# Substitutions in a minibinder against a bacterial ester cyclase

Target ester cyclase: MANIEENKKLARDFFEQIWNQGDESAIDKFIAENASGNDPKFGVGRQSFRIAWRAWRKAFPDIHFAVQEIIAEGDTVVTRWHLTGTHLGEYLGKQATGVKVSVDGVSIDRIENNMVTSGFDAWDSLGFREQIGLIPKI

Starting binder: SNLEEAIFAITFTDFLLFQFMAQLKTLSPKEVKESAEEIKEVVEVNKNATKDPKIKKHYEDFSKKIDKKLEEYLNQ

Predicted starting complex, target first:
Amino acid sequence: MANIEENKKLARDFFEQIWNQGDESAIDKFIAENASGNDPKFGVGRQSFRIAWRAWRKAFPDIHFAVQEIIAEGDTVVTRWHLTGTHLGEYLGKQATGVKVSVDGVSIDRIENNMVTSGFDAWDSLGFREQIGLIPKI
Amino acid sequence: SNLEEAIFAITFTDFLLFQFMAQLKTLSPKEVKESAEEIKEVVEVNKNATKDPKIKKHYEDFSKKIDKKLEEYLNQ
């Protein structure tokens, strides 16, 4: 019971500190050293995550995750979020466009010893790519 | 599966290469050298996370590619 509420708080703090506040030091607090996930750009491990995070922050310095819902059971936390940001730097070969991106997503995170050890993200990555012109409009 | 792991590895190294090539255009030589070392460190971690020798070789070859790109940049 207390572990579930602590895990929800950890997930909320993860998005707030790492992403919304852009606090690189928070990566060491929340991401396990060998953490893995389903997005290959983040690789395996905390340092791989940090490199991908830097790329995101450089391209979208105002990136913001608005937490919509948090549900937890056992060691698992599900966070439904809305992502916004302004495309102000180069990302994946696409130069800054000034476009404000707006997409929805869900993260499913496993928490052990007050750290995220694995994650699964499902989000509107096609919509994101279309919004910044990384793929052509049909 | 081995296919999924291979796709992950290729995607990860393509992302790292893209980032490195962009850094060559904008960062100082000192910063580029530091980035190359950081890239090779995370590639080593990812290489050690797989048991597939073909994927390990992919990561080894990628680290060598980073060294070659760095050398070309420094000699221009």

All structures and binding outcomes here are computed predictions, untested by experiment.

## The hydrophobic face of the two helices

Q: The binder gets tyrosine in place of both Phe12, which touches target Pro40, Gly43 and Ser48, and Phe15, which touches target Lys41, Ala52, Ala55 and Leu92. Is predicted binding impaired?

A: Yes, severely. No reliable complex emerges, perhaps because the added hydroxyls are costly to bury. The starting binder remains the parent, meaning the best design so far.

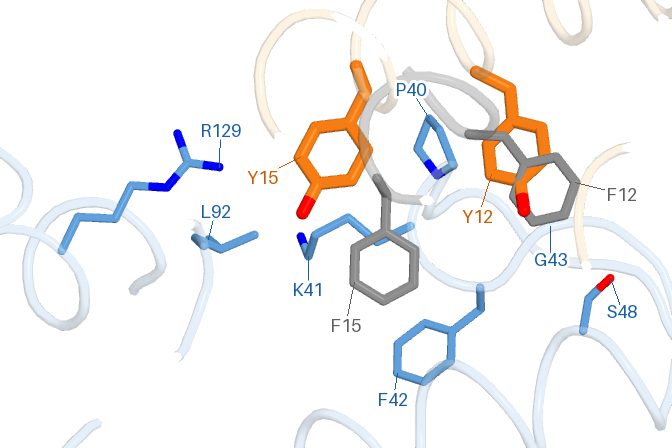
Tyrosine in place of Phe12 and Phe15 near target Pro40 and Leu92, with old side chains gray, new ones orange and target residues blue. Dashes in these pictures mark polar contacts in a single prediction; the discussion ignores those that don't recur across predictions.

Q: Methionine in place of Phe8 comes with asparagine in place of Val42. Phe8 rests on target Pro40, Gly43 and Val44, and Val42 on target Gln47, Ser48 and Ile51. How would you describe the impact on binding?

A: Strongly negative, by prediction. The binder's placement becomes uncertain. Either losing a ring or making a nonpolar contact polar could be responsible.

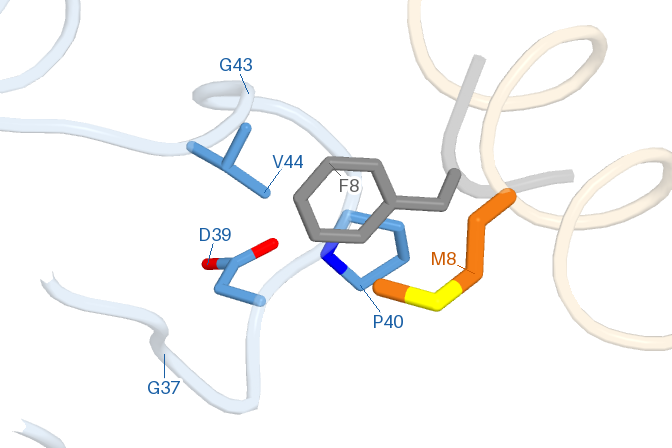
Methionine in place of Phe8, near target Pro40, Gly43 and Val44.

Q: This mutant has serine in place of Phe18, which lies along target residues Glu90 to Gly93, and alanine in place of Val42, beside target Gln47, Ser48 and Ile51. Does it outperform the parent?

A: Yes, predicted binding is far better, and it becomes the parent. Ser18 makes no lasting contact, Ala42 keeps target Gln47 and Ser48, and binder Leu16 now meets target Ile51. Less bulk may let the helices settle better, though neither substitution can be credited separately.

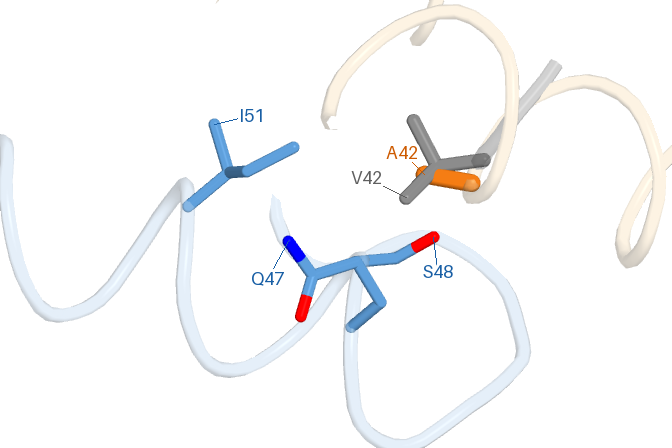
Alanine in place of Val42, near target Gln47, Ser48 and Ile51.

Q: Take leucine in place of Phe15, which reaches target Lys41 and Leu92, and methionine in place of Val45, which touches target Val44. Is this mutant a stronger binder?

A: No, it is predicted to be much weaker, with no dependable binding position. Leucine may underfill the ring's space, or methionine may crowd the target loop.

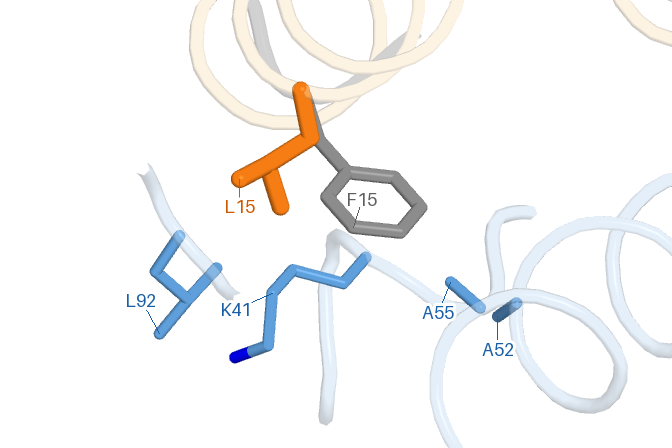
Leucine in place of Phe15, overlaid on the earlier pose near target Lys41 and Leu92.

Q: Binder Phe12 and Phe15 cover target Pro40 and Lys41, respectively. True or false: glutamate in place of Phe12, with tyrosine in place of Phe15, weakens binding.

A: True, the predicted loss is large, and the complex is unresolved. Burying a charge against proline and glycine is probably costly, and tyrosine may contribute.

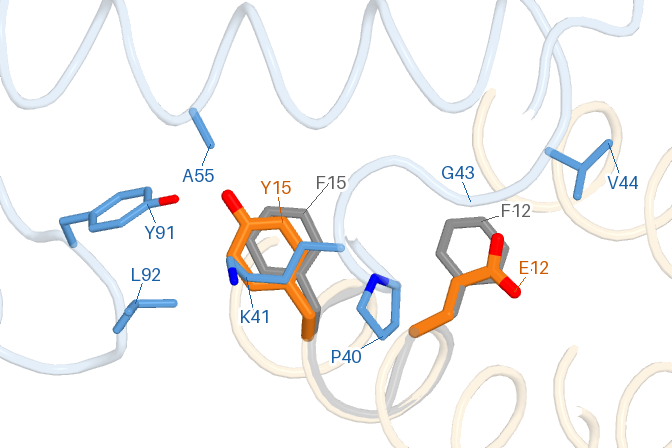
Glutamate in place of Phe12 and tyrosine in place of Phe15, overlaid on the earlier pose near target Pro40 and Leu92.

Q: Is binding impaired by alanine alone in place of Phe12, whose ring lies against target Pro40, Gly43 and Ser48?

A: Yes, predicted binding drops steeply, and no clear arrangement remains. This isolates position 12, where a methyl group apparently cannot replace the ring's broad packing surface.

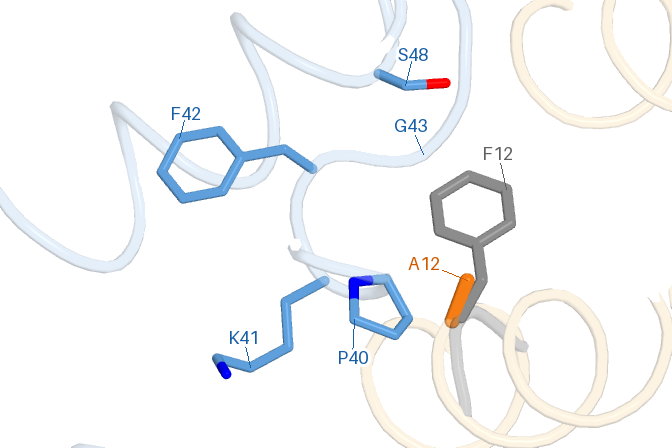
Alanine in place of Phe12, overlaid on the earlier pose near target Pro40 and Gly43.

Q: Leucine in place of Phe15, beside target Ala52 and Leu92, accompanies tyrosine in place of Asn46, which hydrogen-bonds to target Ser48 and the target Val44 backbone. What is the expected impact?

A: Very negative, most likely. The mutant has no settled position. Tyrosine may be too large to reproduce asparagine's bonds, but losing Phe15 could also explain the result.

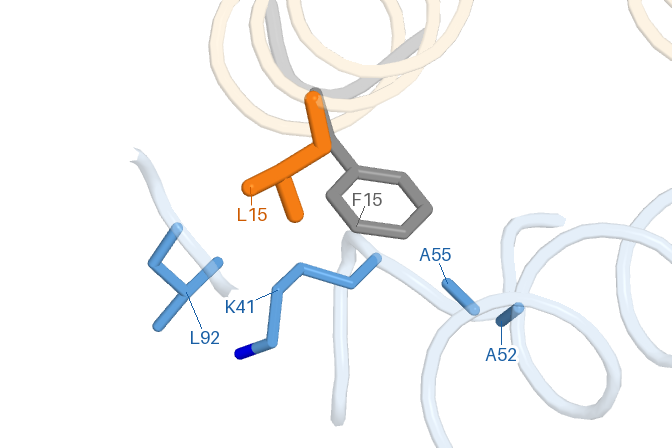
Leucine in place of Phe15, overlaid on the earlier pose near target Ala52 and Leu92.

## Along the target helix

Q: With valine in place of both Leu16, which touches target Ile51, and Gln19, which touches target Ala55, does the mutant outperform the parent?

A: Yes, its predicted binding is better, and it becomes the parent. Val16 has no consistent contact, and Val19 only grazes target Ile51 and Ala55. Binder Phe12 gains target Phe42, binder Phe15 trades target Ala55 for Tyr91, and binder Lys25 forms a salt bridge with target Glu90. The benefit may come from a shift in how the helix sits.

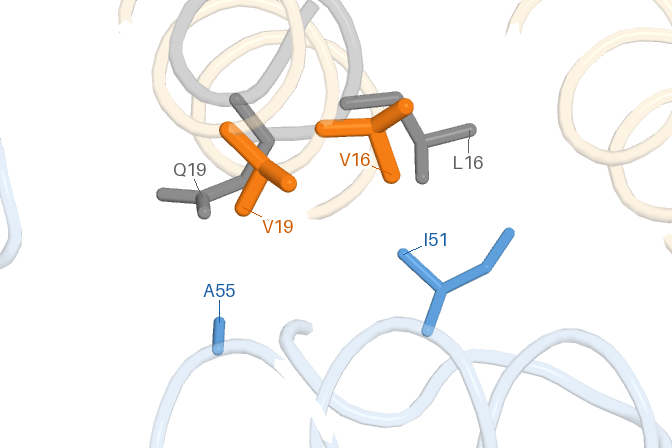
Valine in place of Leu16 and Gln19, near target Ile51 and Ala55.

Q: Methionine in place of Phe12, now touching target Pro40, Phe42, Gly43 and Ser48, joins valine in place of Ala42, beside target Gln47 and Ser48. Is this a stronger binder?

A: No, it is modelled as far weaker and cannot be placed reliably. Flexible methionine may imitate a flat ring poorly, and valine may bring back crowding.

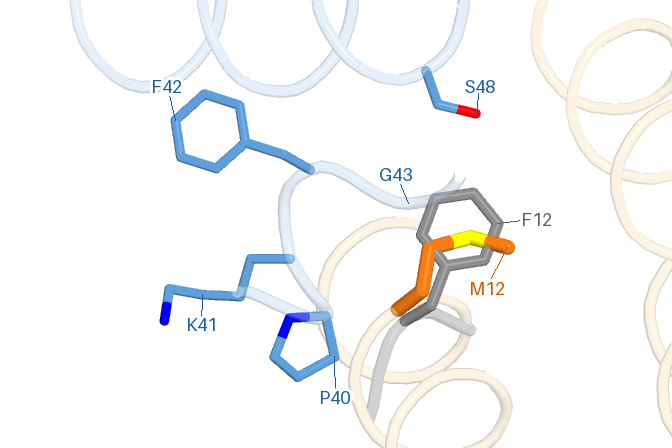
Methionine in place of Phe12, overlaid on the earlier pose near target Pro40 and Phe42.

Q: Binder Ser18 has no regular partner, while binder Glu38 forms a salt bridge with target Arg54. True or false: isoleucine in place of Ser18, with histidine in place of Glu38, weakens binding.

A: True, predicted binding falls sharply, leaving no convincing complex. Histidine lacks the negative charge that complements arginine, and bulk at position 18 may also interfere.

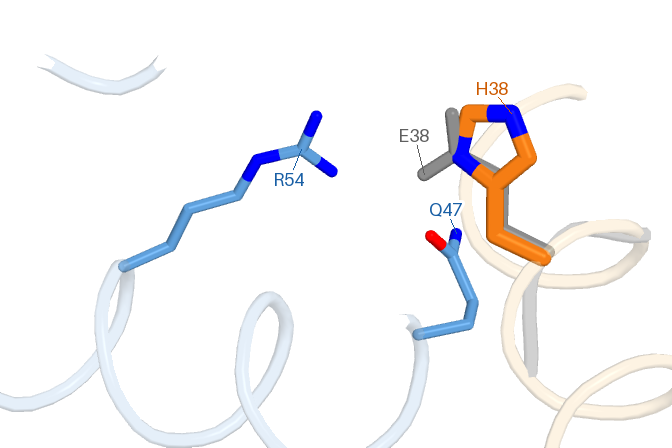
Histidine in place of Glu38, overlaid on the earlier pose near target Gln47 and Arg54.

## The aromatic pair and its neighbours

Q: Binder Phe15 touches target Lys41, Ala52, Tyr91 and Leu92, and binder Val45 touches target Val44. Is binding impaired by glutamate in place of Phe15 with alanine in place of Val45?

A: Yes, heavily, in the prediction, and the orientation becomes unclear. Despite the nearby lysine, glutamate probably suits this largely nonpolar patch poorly, while alanine offers less packing surface.

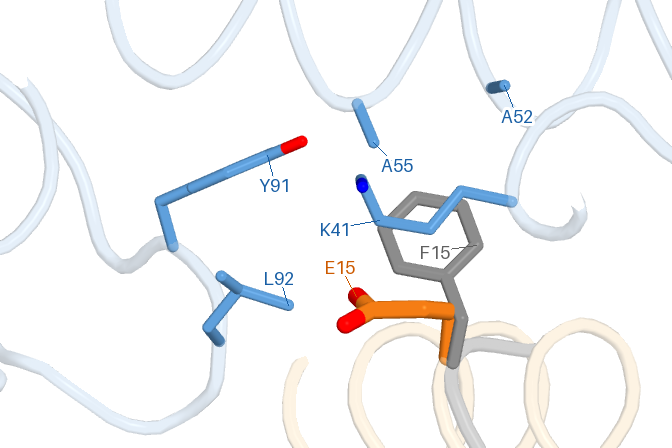
Glutamate in place of Phe15, overlaid on the earlier pose near target Lys41 and Tyr91.

Q: How would you describe the impact of isoleucine in place of Phe12, which contacts target Pro40 and Gly43, with tyrosine in place of Phe15, which contacts target Tyr91 and Leu92?

A: Very negative for computed binding, with no trustworthy geometry. Keeping one residue hydrophobic and the other aromatic is insufficient, suggesting that exact shape matters.

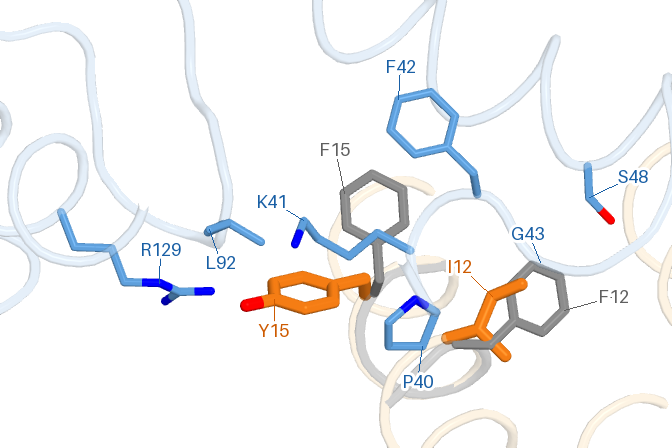
Isoleucine in place of Phe12 and tyrosine in place of Phe15, overlaid on the earlier pose near target Pro40 and Leu92.

Q: This mutant has leucine in place of both Phe12 and Phe15, which together span the target's Pro40 and Leu92 loops. Does it outperform the parent?

A: No, it is predicted to underperform badly and finds no definite position. Leucine is nonpolar too, but probably cannot cover the same surface.

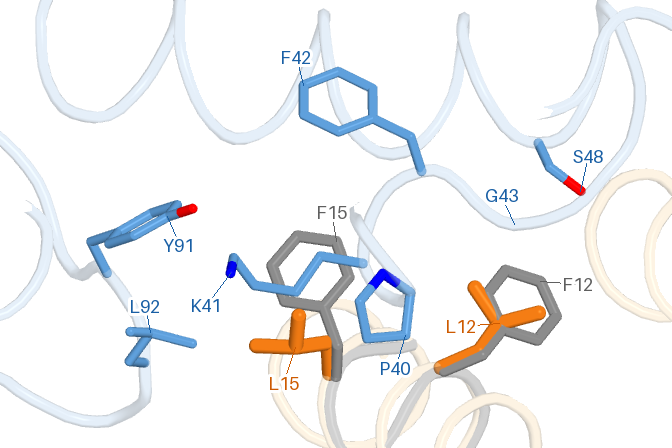
Leucine in place of Phe12 and Phe15, overlaid on the earlier pose near target Pro40 and Leu92.

Q: Binder Val16 makes no consistent target contact. Is the mutant with leucine in place of Val16 a stronger binder?

A: Yes, it is predicted to be stronger and becomes the parent. Leu16 brushes target Ile51, and binder Ala22 gains target Glu90, while binder Phe8 and Phe12 lose target Val44 and Phe42, respectively. These contacts do not clearly explain the gain. Since restoring leucine helps, the earlier benefit of the two valines traces to Val19.

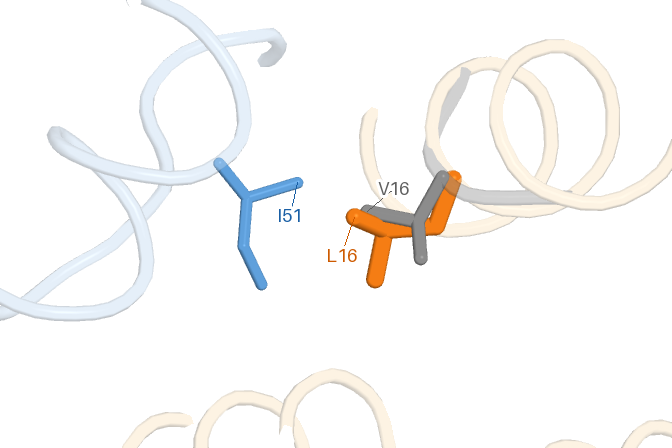
Leucine in place of Val16, near target Ile51.

Q: Binder Phe12 sits against target Pro40, Gly43 and Ser48, and binder Val19 skims target Ile51 and Ala55. True or false: tyrosine in place of Phe12, with lysine in place of Val19, weakens binding.

A: True, the predicted decline is large, and placement is doubtful. Both substitutions bring polar groups toward nonpolar surface, so either could be at fault.

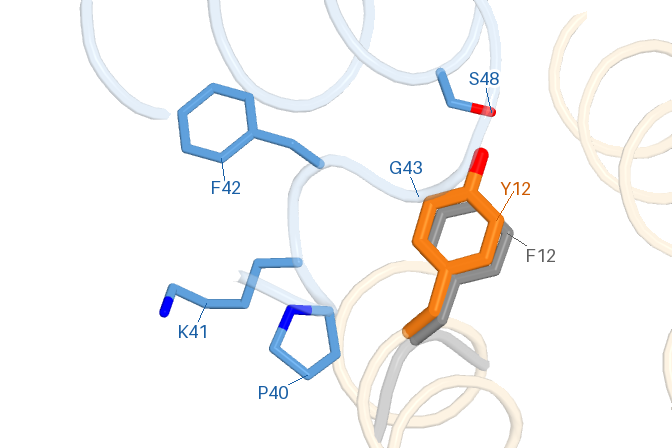
Tyrosine in place of Phe12, overlaid on the earlier pose near target Pro40 and Ser48.

## The target loop from Pro40 to Val44

Q: Binder Phe8 and Phe12 both touch target Pro40 and Gly43. Is binding impaired by glutamate in place of Phe8 with serine in place of Phe12?

A: Yes, predicted binding is greatly impaired. Glu8 meets target Gly37, while Ser12 touches target Gly43 and Val44 and hydrogen-bonds to the latter's backbone. Binder Phe15 trades target Tyr91 for Pro40, and binder Ala22 and Lys25 lose target Glu90. The binder appears to slide, and its new contacts seem not to compensate for the missing rings.

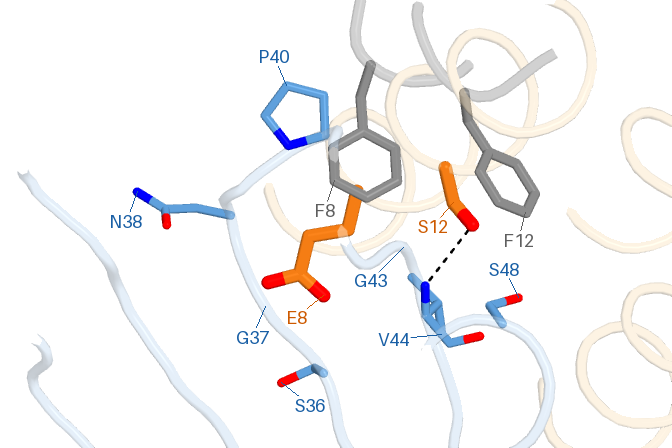
Glutamate in place of Phe8 and serine in place of Phe12, near target Gly37, Gly43 and Val44.

Q: Isoleucine in place of Ser18, which now grazes target Leu92, comes with glutamine in place of Asn46, which hydrogen-bonds to target Val44 and Ser48. What is the expected impact?

A: Strongly negative, most likely, with no well-defined complex. Glutamine's extra methylene may misplace the amide. However, both mutants carrying Ile18 fare poorly, so the cause remains open.

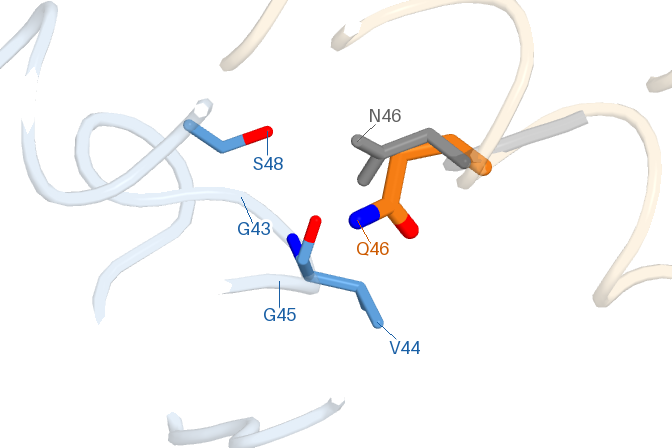
Glutamine in place of Asn46, overlaid on the earlier pose near target Val44 and Ser48.

## The whole interface

The best design carries serine in place of Phe18, valine in place of Gln19 and alanine in place of Val42. Its interface is confidently modelled, and its predicted binding is far better than the starting binder's.

Final binder: SNLEEAIFAITFTDFLLSVFMAQLKTLSPKEVKESAEEIKEAVEVNKNATKDPKIKKHYEDFSKKIDKKLEEYLNQ

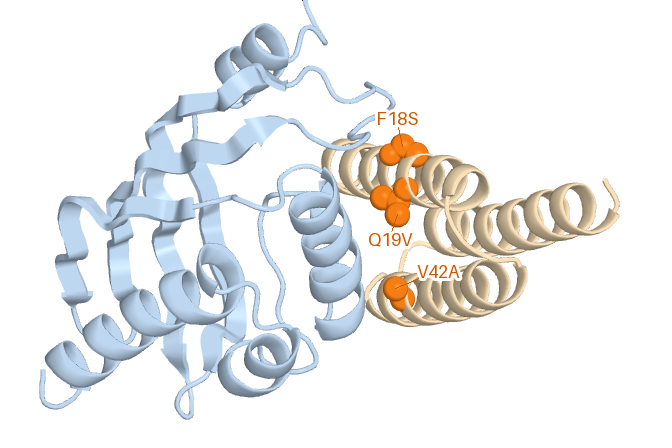
The final complex, with the target pale blue, the binder pale orange and side chains that differ from the start as orange spheres.

On the binder's first helix, the predictions favor phenylalanine at positions 8 and 12 over target Pro40 and Gly43, with binder Thr11 alongside, and at position 15 against target Lys41, Ala52, Tyr91 and Leu92. Further along, binder Ala22 and Lys25 engage target Glu90, and binder Thr26 hydrogen-bonds to target Lys58. At the binder's margin, Leu16, a small Ser18 and Val19 are favored despite making little contact.

On the second helix, they favor a small Ala42 against target Gln47 and Ser48, an acidic Glu38 opposite target Arg54, and the short amide of Asn46 bonding to target Val44 and Ser48. Binder Ala49 also rests against target Val44.

The predictions argue against replacing the three phenylalanines, even with similar residues, adding bulk at positions 18 and 42, or disturbing the polar pairs. Of these cautions, only the one for Phe12 has support from a single substitution, while the others rest on paired changes.